Design review of a nanobody against a cyanobacterial translational repressor

A glutamate stands out on one helix of the target, placing a negative charge beside a stretch of hydrophobic side chains. The target is the cytotoxic translational repressor of a toxin-antitoxin stability system from Cyanophyceae, and the binder is a nanobody (VHH). All structures and outcomes here are computed predictions, with no measurements behind them.

Target sequence: MTGSTPFSIEKSDNFQRSFKKLAKFHGTGFVELVAQVLEDLLENQYPQNSRQEPLPGKIRLPEEWTFHKLELRFSKGASGQIRLMYLVNANTYTIKLVWIYSHEQFTKRPADADLKSVIQEILDC

Starting nanobody: QLQLVESGGGLVQAGGSMRLSCAASRNIRFDPVGWHRQAPGKQRELVAKISSGGTDYADSVKGRFTISRDNTKNTVYLQMNSLKVEDTAVYYCAATGFLTGTEYWGQGTQVTVSS

Folding the sequences together gives this model.
């Protein structure tokens, strides 16, 4: 058995929109932090600062997909408490980026109805 | 911020081979990178592209050109085999920032294929 097989990362339209909001607010240092986080996710899809995240509502993912939330701190305060939501398929070595947000935008996470819609769009289900 | 520098161009006989290099000023592991070319009096055209989804080629170069990436050197290559006179052009490397969508272009390298 070889070591790790390289994962790939895909971004969704929703991730792109949510990233742009935070990048506009925080500037280029934030862009560099997120780029480094994505590099780290290719090597370890389940880092210590990530956990499997409860699915919104009662949706079910295809068996090979799991939903995760990674916690980052960019700066002090709620605006610097960053969350990255992503999906992992360990069979196809694929990560799909769902949403990136701060605790200033959402105290816990985006509303379940919105999360459900976004996840279903990303997975075409 | 990303700077791209092409190298490896020059004069080559038809039927010959040449490898172009595109050196990036930072890690481009996620960034889609393409080779484009512009012959005199013609519009710039995409020749080959490498991204997370794989590689893609213009019909005119399929089977003859190969794009590849060495992430340890932040470099993308274009291996050009079975060169034809019509491959004569200035070749440009272009990358799209994965997170920002910003396009970056190199200054180009001349490839001249003589009969």
């Amino acid at each position: 058995m070889t070591g790790s097989t390289p994962f790939s990362i895909e971004k969704s339209d929703n991730f792109q929109r949510s990233f742009k909001k935070l990048a506009k607010f925080h500037g280029t240092g934030f862009v560099e932090l997120v780029a480094q986080v994505l590099e780290d996710l290719l090597e370890n899809q389940y880092p210590q600062n990530s956990r499997q995240e409860p699915l919104p509502g009662k949706i079910r993912l295809p068996e090979e997909w799991t939903f995760h939330k990674l916690e980052l701190r960019f700066s002090k305060g709620a605006s610097g408490q960053i969350r990255l939501m992503y999906l992992v398929n360990a069979n196809t070595y694929t990560i799909k980026l769902v949403w990136i947000y701060s605790h200033e935008q959402f105290t816990k996470r985006p509303a379940d109805a919105d999360l459900k819609s976004v996840i279903q769009e990303i997975l075409d289900c | 911020q990303l700077q791209l520098v092409e190298s490896g161009g020059g004069l080559v006989q038809a039927g010959g081979s040449m490898r172009l290099s595109c050196a990036a000023s930072r890690n481009i592991r996620f960034d889609p990178v393409g080779w484009h070319r512009q012959a005199p009096g013609k519009q710039r055209e995409l020749v080959a592209k490498i991204s997370s989804g794989g590689t893609d080629y213009a019909d005119s170069v399929k089977g003859r050109f190969t794009i590849s990436r060495d992430n340890t050197k932040n470099t993308v290559y274009l291996q050009m085999n079975s060169l034809k006179v019509e491959d004569t052009a200035v070749y440009y490397c272009a990358a799209t920032g994965f997170l920002t969508g910003t396009e970056y272009w190199g200054q180009g390298t001349q490839v001249t294929v003589s009969s």

Numbering runs sequentially along each chain, without an antibody scheme, and all substitutions are in the binder. In the starting model, the binder meets the target through Asn27, Arg29 and Phe30 of its CDR1 loop and Phe98 and Leu99 of its CDR3 loop. This design is the first running best.

1. The Asn27Pro + Phe30Tyr variant is predicted to perform far worse against the target than the running best. Binder Asn27 hydrogen-bonds to target Glu39, and binder Phe30 rests against target Ile9, Leu38, Glu39 and Leu42, but the variant cannot be placed reliably. Proline removes a hydrogen-bond donor and tyrosine brings a hydroxyl to a largely nonpolar patch, so either could be responsible.

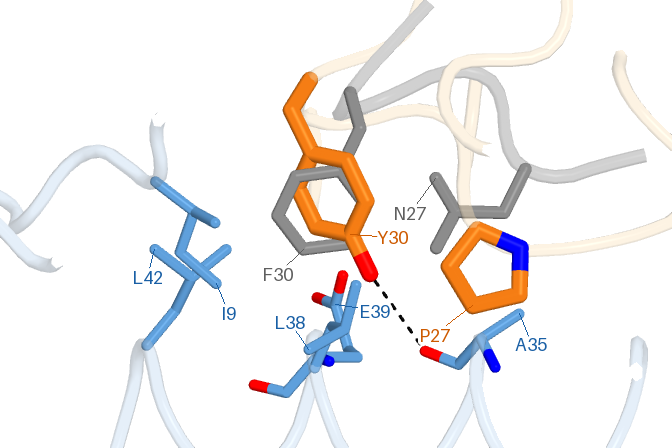
Asn27Pro + Phe30Tyr, with old side chains in gray, new ones in orange, and target Ile9, Leu38, Glu39 and Leu42 in blue. These views use one predicted model apiece and draw its polar contacts as dashes; the text goes by what most predictions agree on, which may be fewer bonds.

2. The model says Ser52Asp + Leu99Ile greatly weakens the interface. Binder Ser52, in CDR2, has no stable contact, whereas Leu99 nestles among target Phe15, Phe19, Val34 and Ala35 and makes a backbone hydrogen bond to Gln16. No dependable complex emerges, perhaps because isoleucine branches closer to the backbone, though the two effects are not separated.

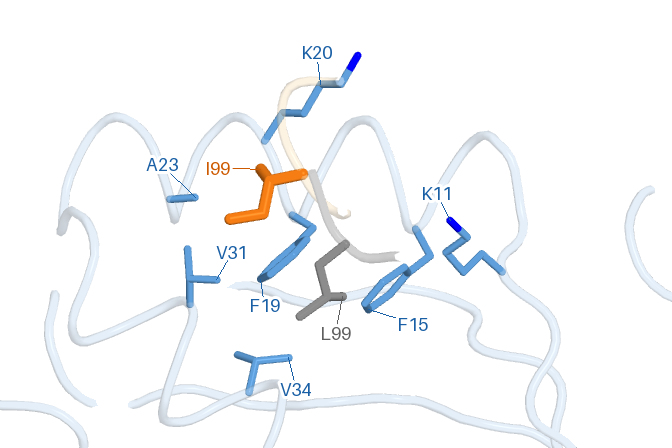
Leu99Ile beside target Phe15, Phe19 and Val34.

3. Leu99Pro + Thr102Ser sharply lowers predicted affinity. Binder Thr102 has no lasting contact to lose, so suspicion for the now uncertain binding mode falls on Pro99. Proline has less reach toward the target's hydrophobic pocket and constrains the loop backbone.

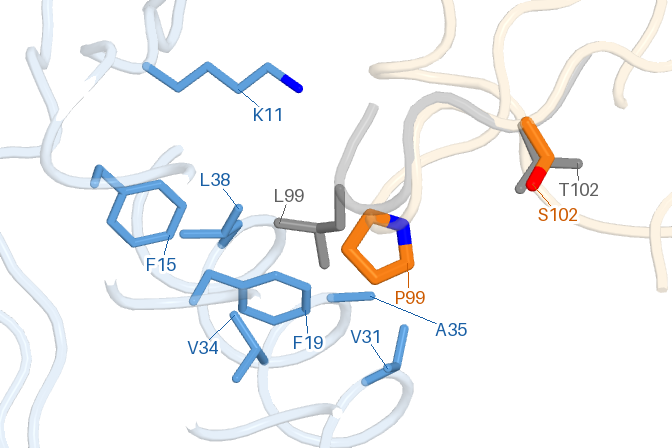
Leu99Pro + Thr102Ser overlaid on the earlier pose, near target Phe15, Phe19 and Val34.

4. The modelled interaction between the target and the Ser52Asp + Leu99Pro variant suffers badly. The pocket contacts of binder Leu99 give way to an unresolved interface. Proline gives the same result with a different partner substitution, which suggests that position 99 is the cause.

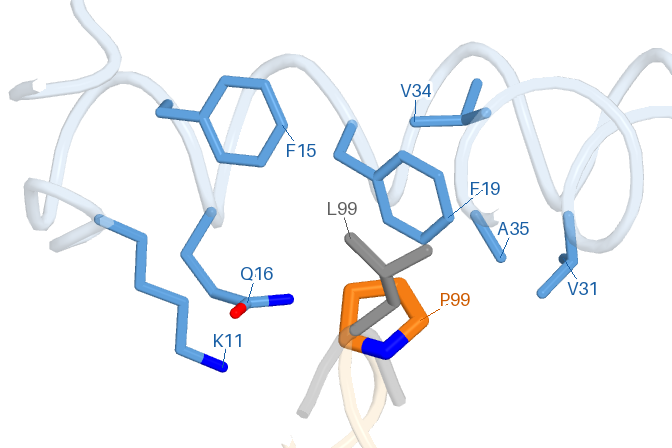
Leu99Pro overlaid on the earlier pose, near target Phe15, Gln16 and Phe19.

5. The Asn27Ser + Phe30Leu variant is predicted to perform better than the running best, and replaces it. Binder Ser27 keeps the hydrogen bond to target Glu39, and binder Leu30 touches target Ile9, Leu38, Glu39 and Leu42 as phenylalanine did. Leucine may fit more comfortably, but the unchanged contacts do not explain the gain.

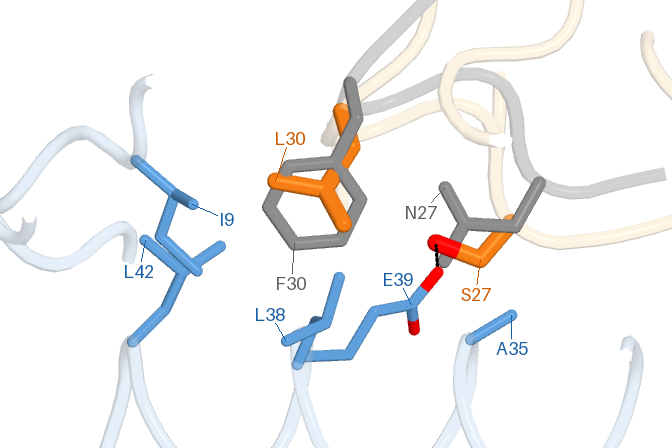
Asn27Ser + Phe30Leu beside target Ile9, Leu38, Glu39 and Leu42.

6. The model says Leu30Phe + Leu99Ile severely weakens the interface. In the running best, both binder leucines touch target Leu38, while the variant has no trustworthy placement. The starting design accommodates Phe30, so Ile99 is the likelier problem, implying that the pocket is sensitive to shape.

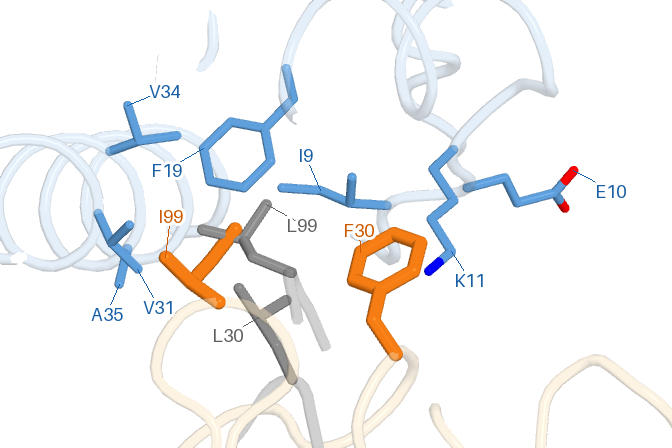
Leu30Phe + Leu99Ile beside target Ile9, Phe19, Val34 and Ala35.

7. Phe98Glu + Leu99Glu greatly reduces predicted affinity. Binder Phe98 lies against target Ile9, Lys11 and Leu38, with a backbone hydrogen bond to Lys11. With carboxylates replacing it and Leu99, no convincing complex forms, plausibly because burying charge against nonpolar surface is costly.

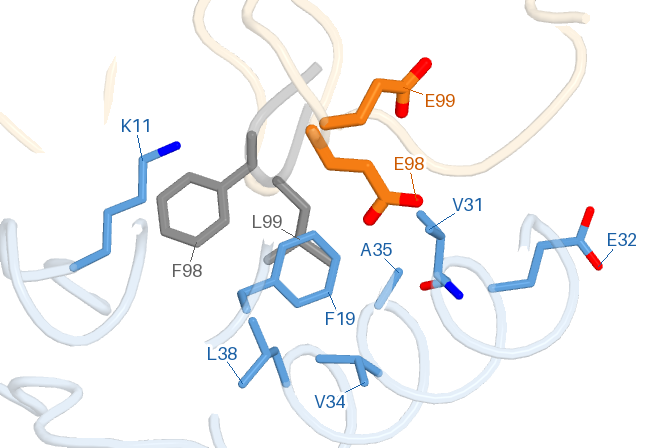
Phe98Glu + Leu99Glu overlaid on the earlier pose, near target Lys11, Phe19 and Leu38.

8. The computed interaction between the target and the Leu30Phe + Thr102Asp variant suffers. Binder Phe30 touches the same target residues as leucine, and position 102 makes no consistent contact before or after. The contacts leave the loss unexplained, although it fits a preference for leucine at position 30.

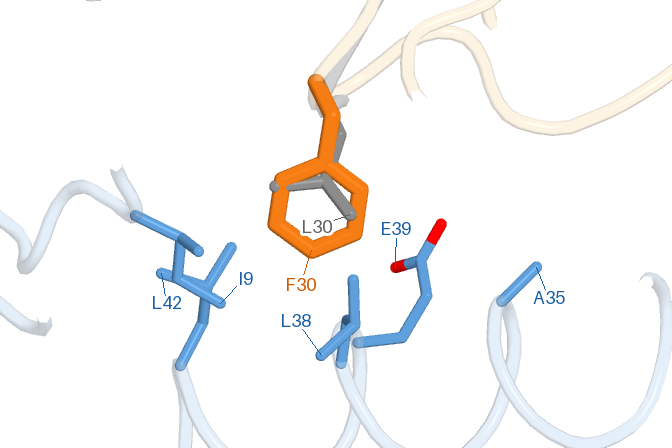
Leu30Phe beside target Ile9, Leu38, Glu39 and Leu42.

9. The Ile28Val + Leu99Pro variant is predicted to perform far worse than the running best. Binder Ile28 has no regular partner on the target, so the loss of a defined complex again points to proline displacing Leu99 from its pocket.

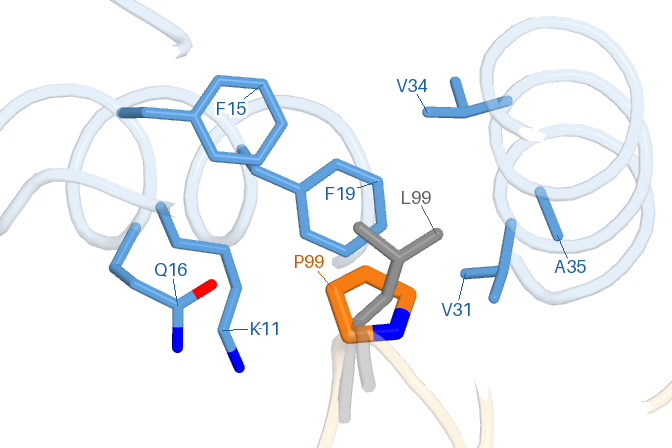
Leu99Pro beside target Phe15, Gln16, Phe19 and Val34.

10. The model says Leu30Phe + Ser52Tyr weakens the interface. Binder position 52 goes from grazing target Ile9 to leaning on Ser8, while binder Phe30 keeps leucine's partners. Phenylalanine is shared with variant 8 and is the probable cost, though it is not tested alone.

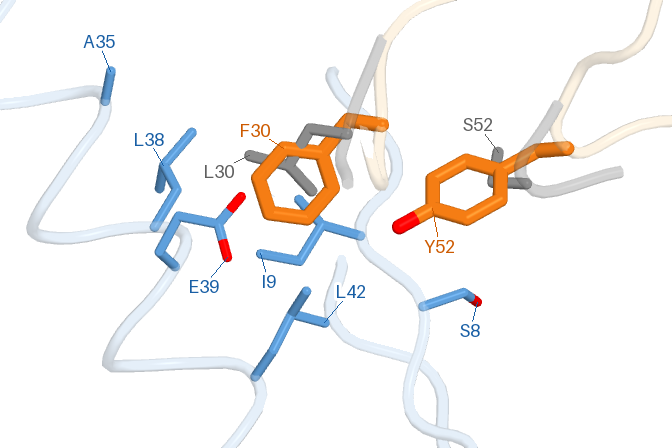
Leu30Phe + Ser52Tyr beside target Ser8, Ile9, Leu38 and Leu42.

11. Ser52His + Leu99Tyr cuts predicted affinity steeply. Binder Ser52 only brushes target Ile9, whereas Leu99 is surrounded by nonpolar side chains. The variant's position on the target is uncertain, possibly because tyrosine is too long and bulky for that pocket.

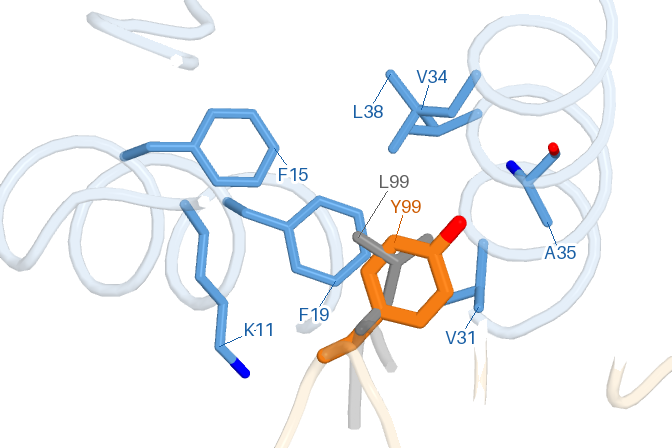
Leu99Tyr beside target Phe15, Phe19, Val34 and Leu38.

12. The modelled interaction between the target and the Ser52Asn + Leu99Asp variant suffers heavily. No reliable contacts can be assigned. Aspartate branches like leucine but is shorter and charged, so it probably cannot replace leucine against target Phe15 and Phe19.

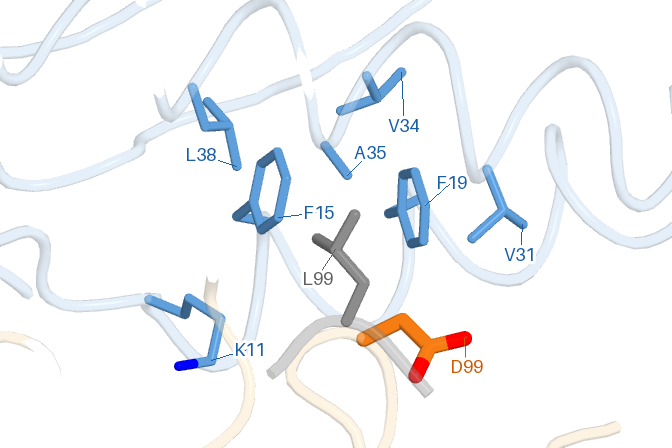
Leu99Asp beside target Phe15, Phe19, Val34 and Leu38.

13. The Arg29Asn + Leu99Gln variant is predicted to perform far worse than the running best. There, binder Arg29 lies along target Leu42 and forms a salt bridge with Glu43. The variant removes that positive charge and offers the hydrophobic pocket a polar amide, and either could explain why it finds no settled position.

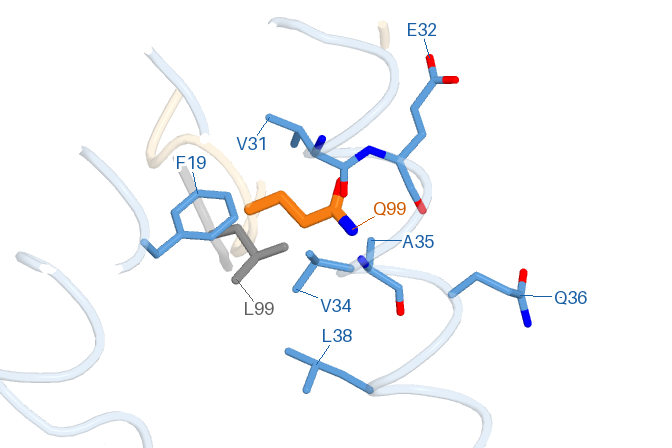
Leu99Gln overlaid on the earlier pose, near target Phe19, Val34 and Leu38.

14. The model says Arg29Leu + Phe98Asn greatly weakens the interface. Leucine cannot form the salt bridge to target Glu43, and asparagine lacks the ring that covers target Ile9, Lys11 and Leu38. Both losses may contribute to the poorly defined complex.

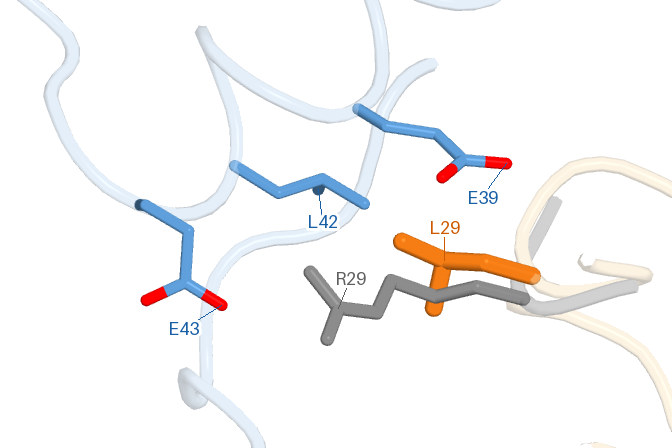
Arg29Leu overlaid on the earlier pose, near target Glu39, Leu42 and Glu43.

15. Arg29Lys + Leu30Ala leaves predicted affinity about as it is, and is not carried forward. Binder Lys29 keeps the salt bridge to target Glu43 and trades contact with Leu42 for Glu39, including a backbone hydrogen bond. Binder Ala30 only skims target Glu39 and Leu42. Binder Ser52 gains contact with target Ser8 and a hydrogen bond to the Ile9 backbone, while binder Asp31 nears the like-charged target Glu39. The new bonds may offset the lost packing.

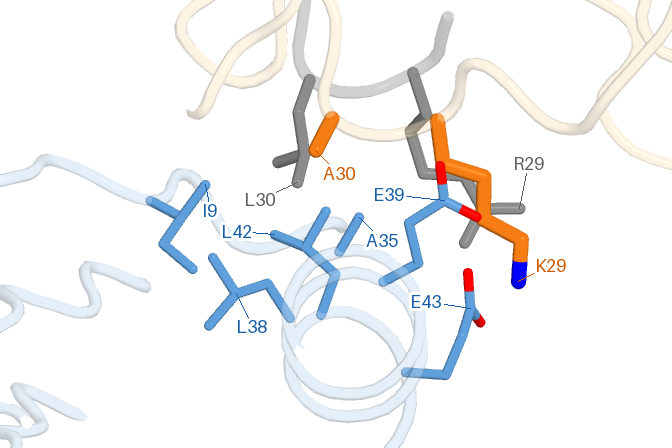
Arg29Lys + Leu30Ala beside target Ile9, Glu39, Leu42 and Glu43.

16. The computed interaction between the target and the Arg29Lys + Leu30Lys variant suffers severely. The binder no longer docks convincingly, and the sole difference from variant 15 is lysine in place of alanine at position 30. A long, charged side chain presumably suits target Ile9, Leu38 and Leu42 poorly, even with Glu39 nearby.

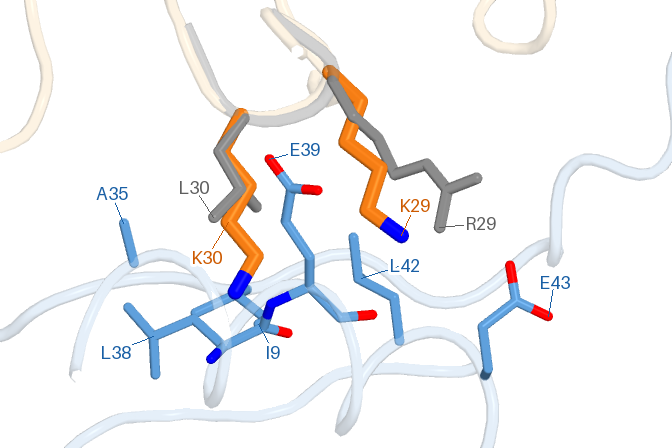
Arg29Lys + Leu30Lys overlaid on the earlier pose, near target Ile9, Leu38, Glu39 and Leu42.

17. The Arg29Tyr + Phe98Leu variant is predicted to perform far worse than the running best. Its binding geometry is unclear. Tyrosine gives up the charge that pairs with target Glu43, and leucine may cover target Ile9 and Lys11 less well than a flat ring, but their shares of the loss are unknown.

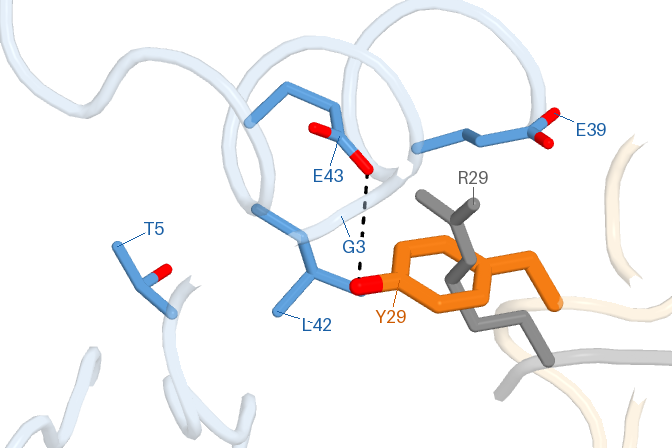
Arg29Tyr beside target Thr5, Glu39, Leu42 and Glu43.

18. The model says Ser27Arg + Ser52Asp greatly strengthens the interface, making this variant the running best. Binder Arg27 exchanges serine's hydrogen bond to target Glu39 for packing along that residue and a salt bridge to Asp40. Binder Asp52 loses the faint contact with target Ile9. Elsewhere, binder Arg26 gains a salt bridge to target Glu32, and binder Arg29 and Leu30 gain backbone hydrogen bonds to target Glu39, although Arg29 loses its bridge to Glu43. An arginine facing this acidic helix is the likelier source of the gain, but neither substitution is isolated.

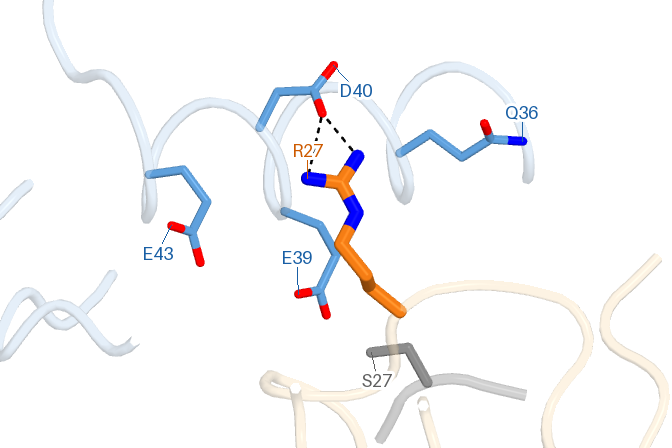
Ser27Arg beside target Gln36, Glu39, Asp40 and Glu43.

The best design overall is variant 18, which differs from the start by Asn27Arg + Phe30Leu + Ser52Asp. It is predicted to bind far better than the starting nanobody, and its interface is modelled with confidence.

Final nanobody: QLQLVESGGGLVQAGGSMRLSCAASRRIRLDPVGWHRQAPGKQRELVAKISDGGTDYADSVKGRFTISRDNTKNTVYLQMNSLKVEDTAVYYCAATGFLTGTEYWGQGTQVTVSS

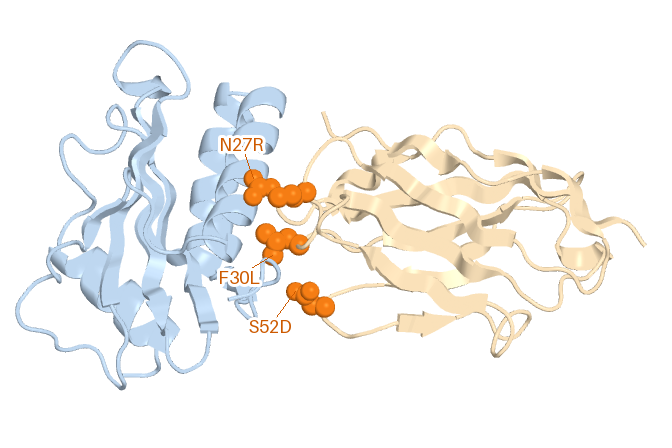
The whole final complex, with the target in pale blue, the binder in pale orange, and binder Arg27, Leu30 and Asp52 as orange spheres.

The predictions favor a hydrophobic core carried by binder positions 30, 98 and 99. Leucine at 99 fits among target Phe15, Phe19, Val34, Ala35 and Leu38, and phenylalanine at 98 covers target Ile9, Lys11 and Leu38. Every variant replacing either fares far worse, even with a conservative substitution, though each also carries a second change. Position 30 appears to need a nonpolar side chain: leucine is favored over phenylalanine, and alanine is tolerated alongside binder Lys29.

Around that core, the predictions favor positive residues facing the acidic helix, with binder Arg26 and Arg27 pairing with target Glu32 and Asp40, and the CDR1 backbone hydrogen-bonding to target Glu39. Arginine or lysine is the safest choice at binder position 29, while position 52 shows no clear preference. The changes to avoid are charged or polar groups at the three core positions, loss of the ring at 98, and proline, beta-branching or a bulky ring at 99.